# A nanobody against muconolactone delta-isomerase

The starting design is a nanobody that sits across a helix of muconolactone delta-isomerase from Actinomycetes and reaches the adjoining loop and strand.

Target: MRMVMTMQMETEAANRAIADGSLATVMDSMMERVNPEAVYYTTRDGMRTAYVFFELNEPAQMMDVAEPLFVGLKAKIDFAPAMTPDDVRQGMSRLSKR

Starting nanobody: EVQLVESGGGLVQAGGSLRLFCAASGFNVNYFAIAWLRQAPGKRREWVALIEMFDDIKYADSVKDRFTISRDNAKNTVSLQMNSLKPEDTAIYFCARVRAGGFTLWGQGTQVTVSS

Modelled complex:
């Protein structure tokens, strides 16, 4: 199932992780675990934010991905299913059959 | 399945140039750190060049100013331009996916031979 993860880094934890080089370690591990389709970096709510699009194969993978980010970056994390335009078309077809 | 495949090796005279390619499949090089390493016969594998996720680049002192690492996201490759080659550059060259504490994926290597 295609997912979007919104990952926001706690500011002081991120500052510390940049300064000591651990940000690279945490991010490299996350990229390996999710093998992302796409990653976008921005700021949101005044925090460094990544939007990560990836394939979730089983629910337990959410813990594998999230726990190192919680510990290493004190991250605020949201997961949601993501739809392509084709997924939206499929959903609309199901609604019309009701 | 994830894979790295090196190419572009060969025989070249001292002072010459070669360009090596590292082709990735099953993952996007844009999101990973990639290194080139080399191993001469009977020697330990040594680090040569690194390109990190945000294109921070580092070279071993022995190749600095002669070698250039670059990433081509459209082709999903990392390349190593090797100029002013010396006989001591003779080795099998490997690309590897990197994380802190080690390497998570290796290619099979490509032979570079520099004749005097």
């Amino acid at each position: 199932m295609r997912m979007v993860m919104t990952m926001q880094m706690e500011t002081e934890a991120a500052n510390r992780a940049i300064a000591d080089g651990s940000l690279a370690t945490v991010m490299d591990s996350m990229m390996e675990r999710v093998n992302p389709e796409a990653v976008y970096y921005t700021t949101r709510d005044g925090m460094r934010t990544a939007y990560v699009f990836f394939e979730l194969n089983e629910p337990a993978q959410m813990m594998d991905v999230a726990e190192p980010l919680f510990v290493g970056l004190k991250a605020k994390i949201d997961f949601a299913p993501a739809m392509t335009p084709d997924d939206v078309r499929q959903g609309m077809s199901r609604l019309s059959k009701r | 399945e994830v894979q790295l495949v090196e190419s572009g090796g060969g025989l070249v005279q001292a002072g010459g140039s070669l360009r090596l390619f590292c082709a990735a499949s099953g993952f996007n090089v844009n999101y990973f750190a990639i290194a080139w390493l080399r191993q001469a016969p009977g020697k330990r594998r040594e680090w040569v060049a690194l390109i990190e996720m945000f294109d921070d680049i580092k070279y071993a002192d022995s190749v600095k100013d002669r070698f250039t690492i670059s990433r081509d996201n459209a082709k999903n490759t990392v390349s190593l331009q090797m100029n002013s080659l010396k006989p001591e550059d003779t080795a099998i060259y490997f690309c590897a996916r990197v994380r802190a504490g080690g390497f998570t994926l290796w290619g099979q290597g490509t032979q570079v031979t520099v004749s005097s």

Numbering runs sequentially along each chain and follows no antibody scheme. Everything said here about structure and binding comes from computed predictions, not measurements.

In CDR1, Tyr31 lies against the target's Met31, Pro36, Ala38 and Val39, and hydrogen-bonds to the Val39 backbone. The binder's Phe32 covers target Met31 and Glu32, and the backbone of its Gly26 bonds to target Asn35. From CDR2, Met53 meets the target's Met27 and Met31, and Phe54 its Tyr41. From CDR3, Arg97 and Arg99 form salt bridges with target Glu32, Thr104 leans on that glutamate, and Ala100 touches target Thr25.

Each step modifies the incumbent, the best design so far, and is compared with it.

## Around the target's Met31 and Glu32

Step 1 pairs Y31W with F32L in CDR1, which is predicted to hurt binding. The variant cannot be placed reliably, so its contacts are unknown. Tryptophan may be too bulky where tyrosine meets the target's Pro36 and Val39, or leucine may cover target Met31 less well than a ring.

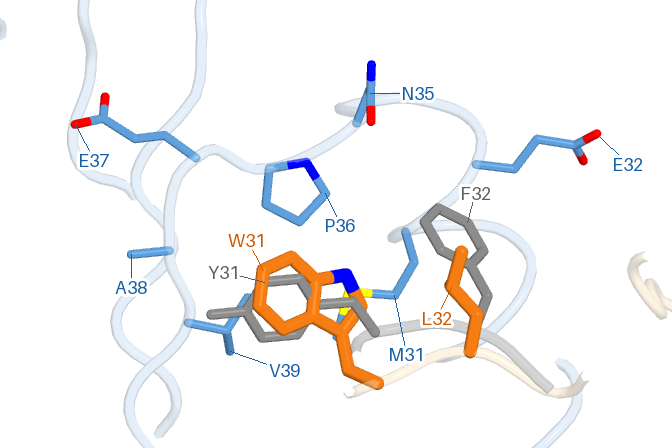
Y31W and F32L overlaid on the earlier pose near target Met31, Glu32 and Val39, with old side chains gray, new ones orange and target residues blue. In every panel, a dashed line is a polar contact in that particular model; a bond that most other predictions lack is treated as absent in the text.

In step 2, the F27R, V98E, T104A variant is predicted to bind worse, and its position is uncertain. The binder's Phe27 only grazes target Asn35 and its Val98 makes no lasting contact, so charges there might disturb the loops themselves. Alanine also offers target Glu32 less surface than Thr104 does.

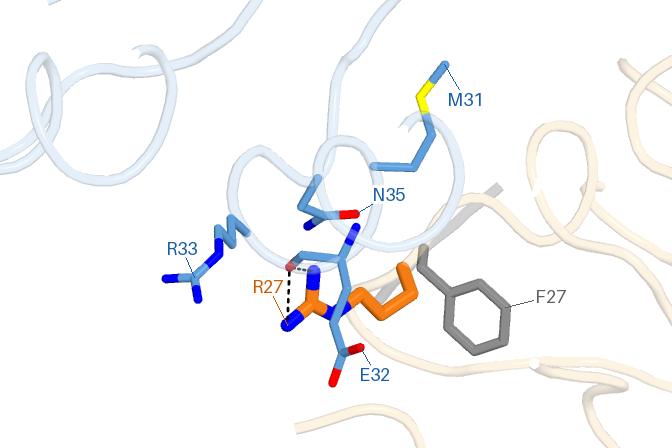
F27R near the target's Met31, Glu32, Arg33 and Asn35.

Adding F27I, R97H and R99H in step 3 should make binding weaker. No dependable pose emerges. Histidine is shorter than arginine and mostly neutral, so the salt bridges to target Glu32 are probably lost, though the CDR1 replacement could also contribute.

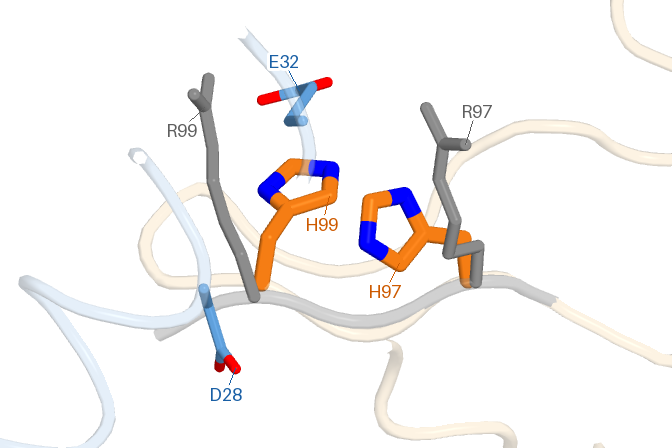
R97H and R99H overlaid on the earlier pose beside target Asp28 and Glu32.

## The helix face and the CDR1 loop

Step 4 brings A33R in CDR1 and M53R in CDR2, which are expected to strengthen the complex greatly. Ala33 had no steady contact, whereas Arg33 rests against target Asp28 and forms a salt bridge with it. Arg53 pairs with the same aspartate, hydrogen-bonds to the backbone of target Ala24, and keeps methionine's packing on target Met27 and Met31.

Arginine seems suited here because its aliphatic stem can lie on the methionines while its charged tip reaches the acid. The replacements share the credit, and both carry forward in the new incumbent.

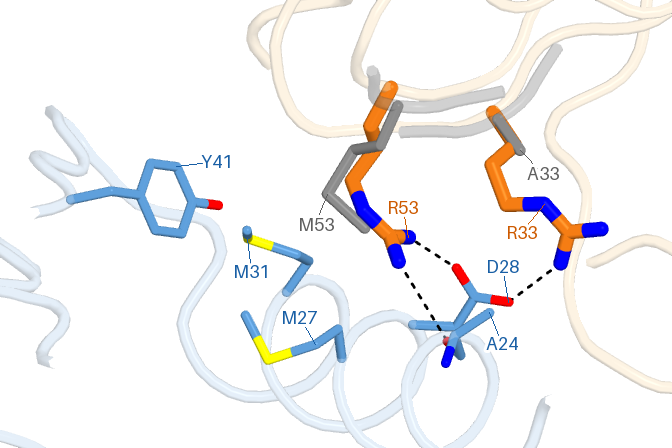
A33R and M53R with the target's Ala24, Met27, Asp28 and Met31.

Carrying G26L, F27V and F32V, the step 5 design is probably a far weaker binder than the incumbent. It finds no convincing placement. Leucine may disfavor the backbone shape that lets Gly26 bond to target Asn35, and valine lacks the reach of Phe32 over target Met31.

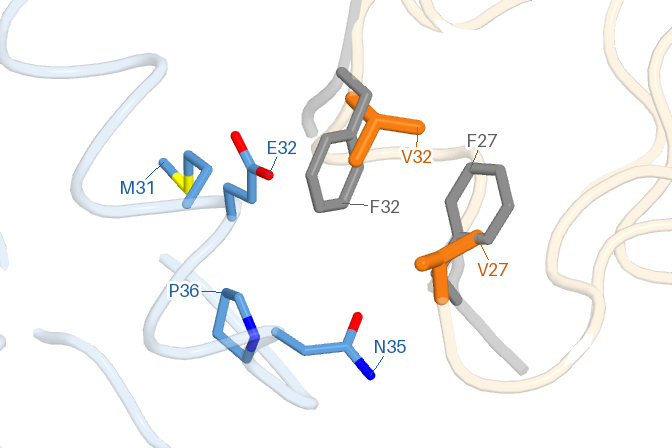
F27V and F32V near target Met31, Glu32, Asn35 and Pro36.

Step 6 combines Y31N, E52G and R53P, and is predicted to hurt binding badly. The binder's Glu52 has no regular target contact, but the other replacements remove the CDR1 tyrosine ring and an arginine paired with target Asp28. Proline could also distort CDR2. Without a trustworthy pose, these remain possibilities.

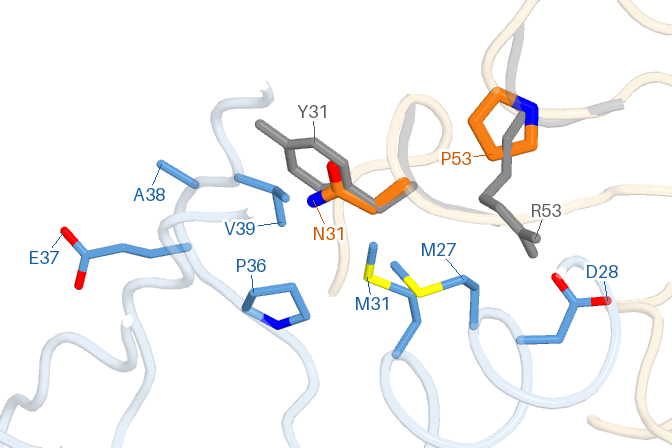
Y31N and R53P near the target's Met27, Asp28, Met31 and Val39.

The Y31M, T104N variant of step 7 is also computed to bind much worse, with no settled orientation. Methionine is hydrophobic but lacks a flat ring to lay against target Pro36 and Val39. Asparagine may not reproduce the packing and hydrogen bond that Thr104 now offers target Glu32.

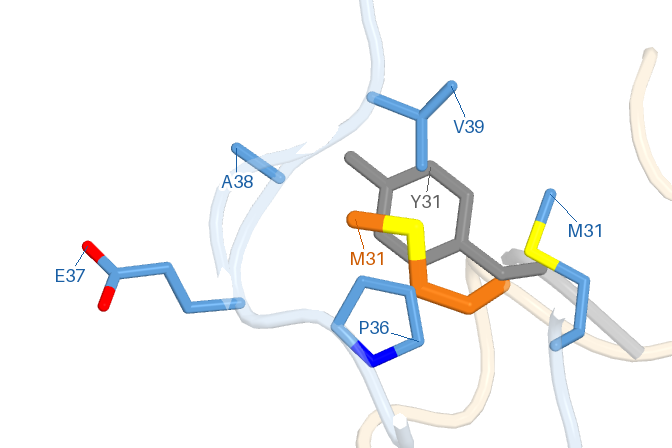
Y31M beside target Met31 and Pro36 through Val39.

## The target's Asp28

Adding R33V and R53L in step 8 should make binding far weaker. The model cannot place this variant with any assurance. Leucine could in principle still cover the target's methionines, but neither new side chain can pair with target Asp28, which may leave its charge covered and uncompensated.

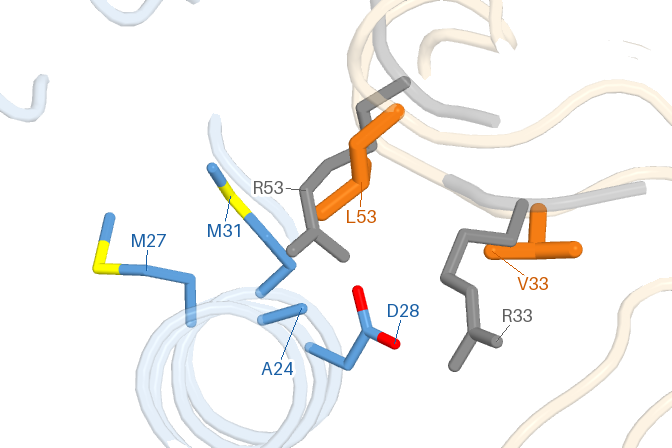
R33V and R53L with target Ala24, Met27, Asp28 and Met31.

Step 9 tries R33N and R53Y at the same positions, and is expected to weaken the complex. Asn33 hydrogen-bonds to target Asp28. Tyr53 packs against target Met31 and Tyr41 and bonds to the latter, but gives up Ala24, Met27 and Asp28. These neutral contacts may explain why the loss is milder than in step 8, yet they apparently do not make up for the salt bridges.

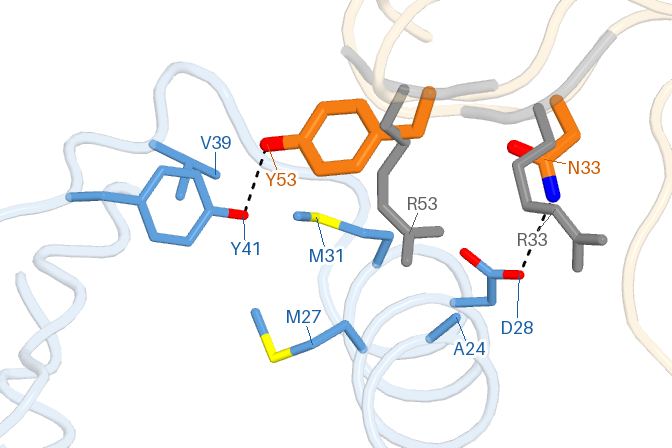
R33N and R53Y among the target's Met27, Asp28, Met31 and Tyr41.

## From the target's helix to its strand

Carrying Y31N and D55G, the step 10 design is probably a weaker binder than the incumbent. The binder's Asn31 keeps only target Met31, losing Pro36, Ala38 and Val39, and Arg53 drops its bond to target Ala24. Position 55 in CDR2 makes no steady contact before or after, so the missing ring is the likelier cause.

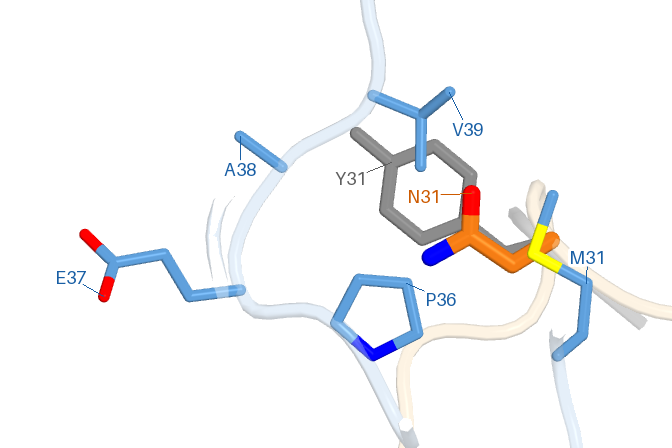
Y31N beside target Met31, Pro36, Ala38 and Val39.

Step 11 introduces R53G, F54Y and R99K, predicted to hurt binding severely, and the pose is unresolved. Glycine removes all the side-chain contacts of Arg53, making it the main suspect. Tyrosine retains a ring for target Tyr41, and the binder's Arg99 by now only brushes target Asp28 and Glu32.

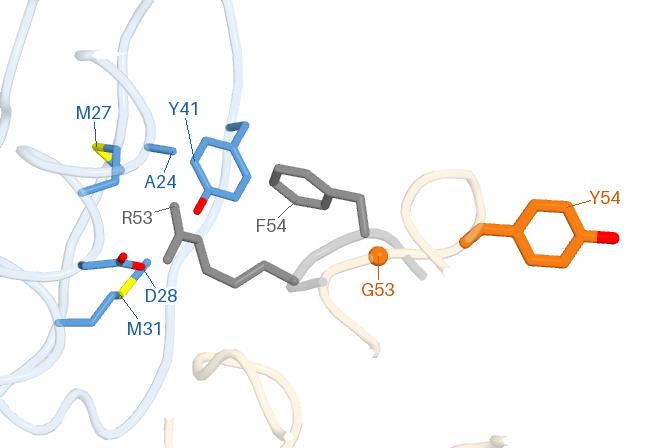
R53G and F54Y overlaid on the earlier pose near target Asp28, Met31 and Tyr41.

In step 12, the Y31L, T104Y variant is predicted to bind far worse. Leu31 still meets target Pro36, Ala38 and Val39, but loses Met31 and the backbone hydrogen bond. Tyr104 keeps threonine's contacts with target Glu32. Meanwhile the binder's Arg53 loses Ala24, Met27 and Met31 on the target, which suggests that the binder sits less snugly on the helix.

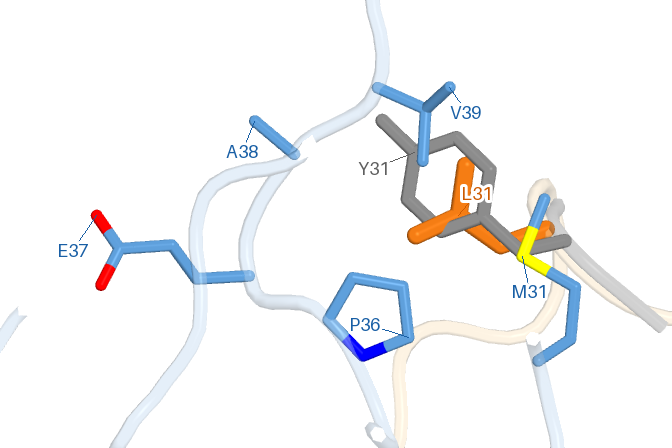
Y31L beside the target's Met31, Pro36, Ala38 and Val39.

Adding Y31F, R99D and A100G in step 13 should make binding tighter. Phe31 preserves tyrosine's packing on target Met31, Pro36, Ala38 and Val39 without the hydrogen bond, so the ring appears to matter more than the hydroxyl. In CDR3, Gly100 trades alanine's contact with target Thr25 for a backbone hydrogen bond to target Glu32.

Asp99 packs against that same glutamate, an apposition of like charges that should be unfavorable. Arg53 also loses its packing on target Met31, and Thr104 its packing on Glu32. The contacts therefore explain the gain only partly, and no single replacement can claim it. All three pass into the new incumbent.

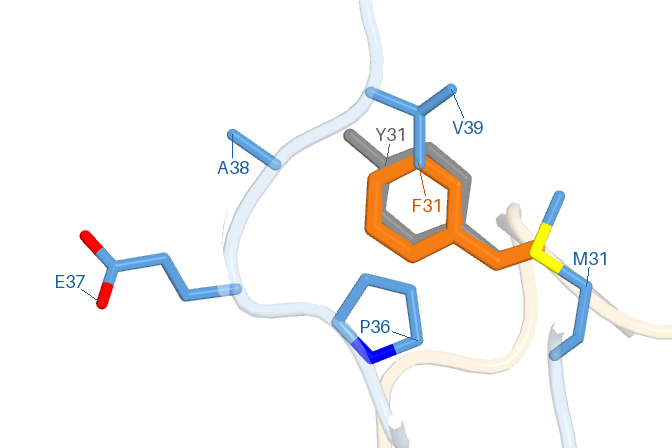
Y31F against target Met31 and Pro36 through Val39.

Step 14, with G26Q, F27L and F31T, is expected to weaken the complex sharply. No reliable arrangement is found. Threonine is probably too short to span target Met31 and Val39 as Phe31 does, and losing Gly26 may again disturb the bond to target Asn35.

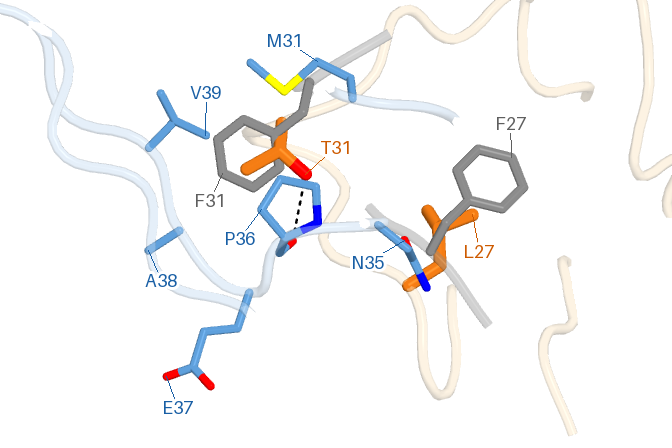
F27L and F31T near target Met31, Asn35, Pro36 and Val39.

Carrying F27P, F31N and F54I, the step 15 design is probably a much weaker binder than the incumbent. Its placement is also uncertain. It gives up the rings facing target Pro36 and Tyr41, and proline may reshape CDR1.

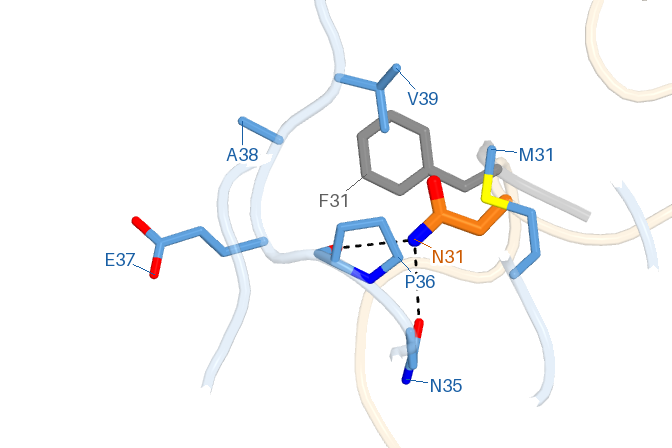
F31N near the target's Met31, Asn35, Pro36 and Val39.

## The rim of the interface

Step 16 makes I57T in CDR2 and T104H in CDR3, which are predicted to help binding. Position 57 has no persistent target contact with either side chain, and His104 gives up threonine's faint touch on target Glu32. The contacts do not explain this gain. Both replacements are kept in the new incumbent.

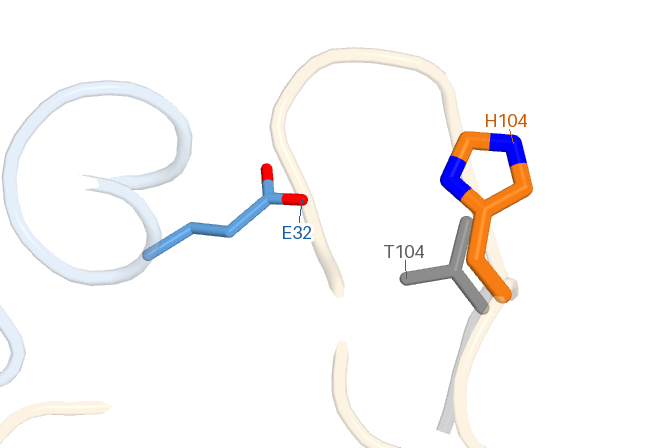
T104H with the target's Glu32.

The N28I, D55G variant of step 17 is predicted to bind far worse, and cannot be positioned with confidence. The binder's Asn28 only skims target Asn35 and its Asp55 has no stable contact, so lost contacts hardly account for this. Altered loop shapes are one possibility.

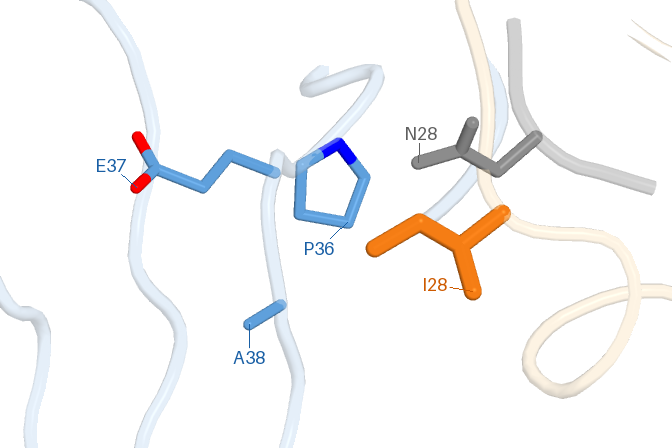
N28I near target Pro36, Glu37 and Ala38.

## What the target asks of a binder

The best design comes from step 16 and carries Y31F, A33R, M53R, I57T, R99D, A100G and T104H. It is predicted to bind far better than the start, with moderate confidence in the modelled interface.

Final nanobody: EVQLVESGGGLVQAGGSLRLFCAASGFNVNFFRIAWLRQAPGKRREWVALIERFDDTKYADSVKDRFTISRDNAKNTVSLQMNSLKPEDTAIYFCARVDGGGFHLWGQGTQVTVSS

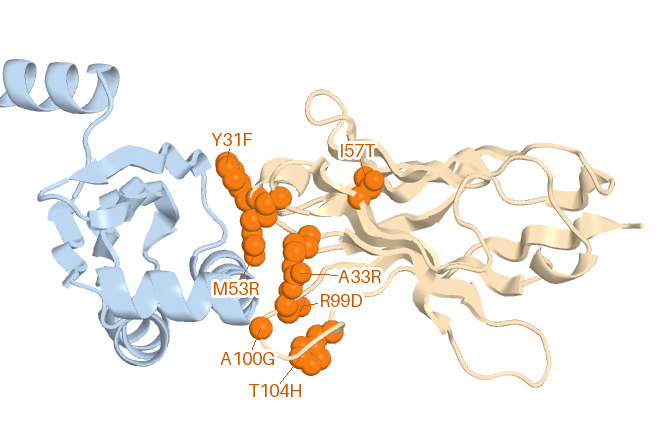
The final complex, with the target pale blue, the binder pale orange and side chains that differ from the start as orange spheres.

The predictions favor arginines at binder positions 33 and 53, both paired with target Asp28, with Arg53 also lying on target Met27. They favor phenylalanine or tyrosine at binder position 31, spanning target Met31 and the stretch from Pro36 to Val39. The binder's Phe32 over target Met31 and Glu32, Phe54 against Tyr41, and Gly26 bonded to Asn35 complete that side, though none is tested alone. Target Glu32 does not seem to require a salt bridge, since the final design meets it with a backbone hydrogen bond from Gly100 and even tolerates Asp99 nearby.

The predictions argue against removing the arginines, or putting anything smaller, non-aromatic or as bulky as tryptophan at binder position 31. Every variant altering the binder's Gly26, Phe27, Asn28 or Asp55 also fares worse, always alongside other replacements, so even residues with little target contact deserve caution.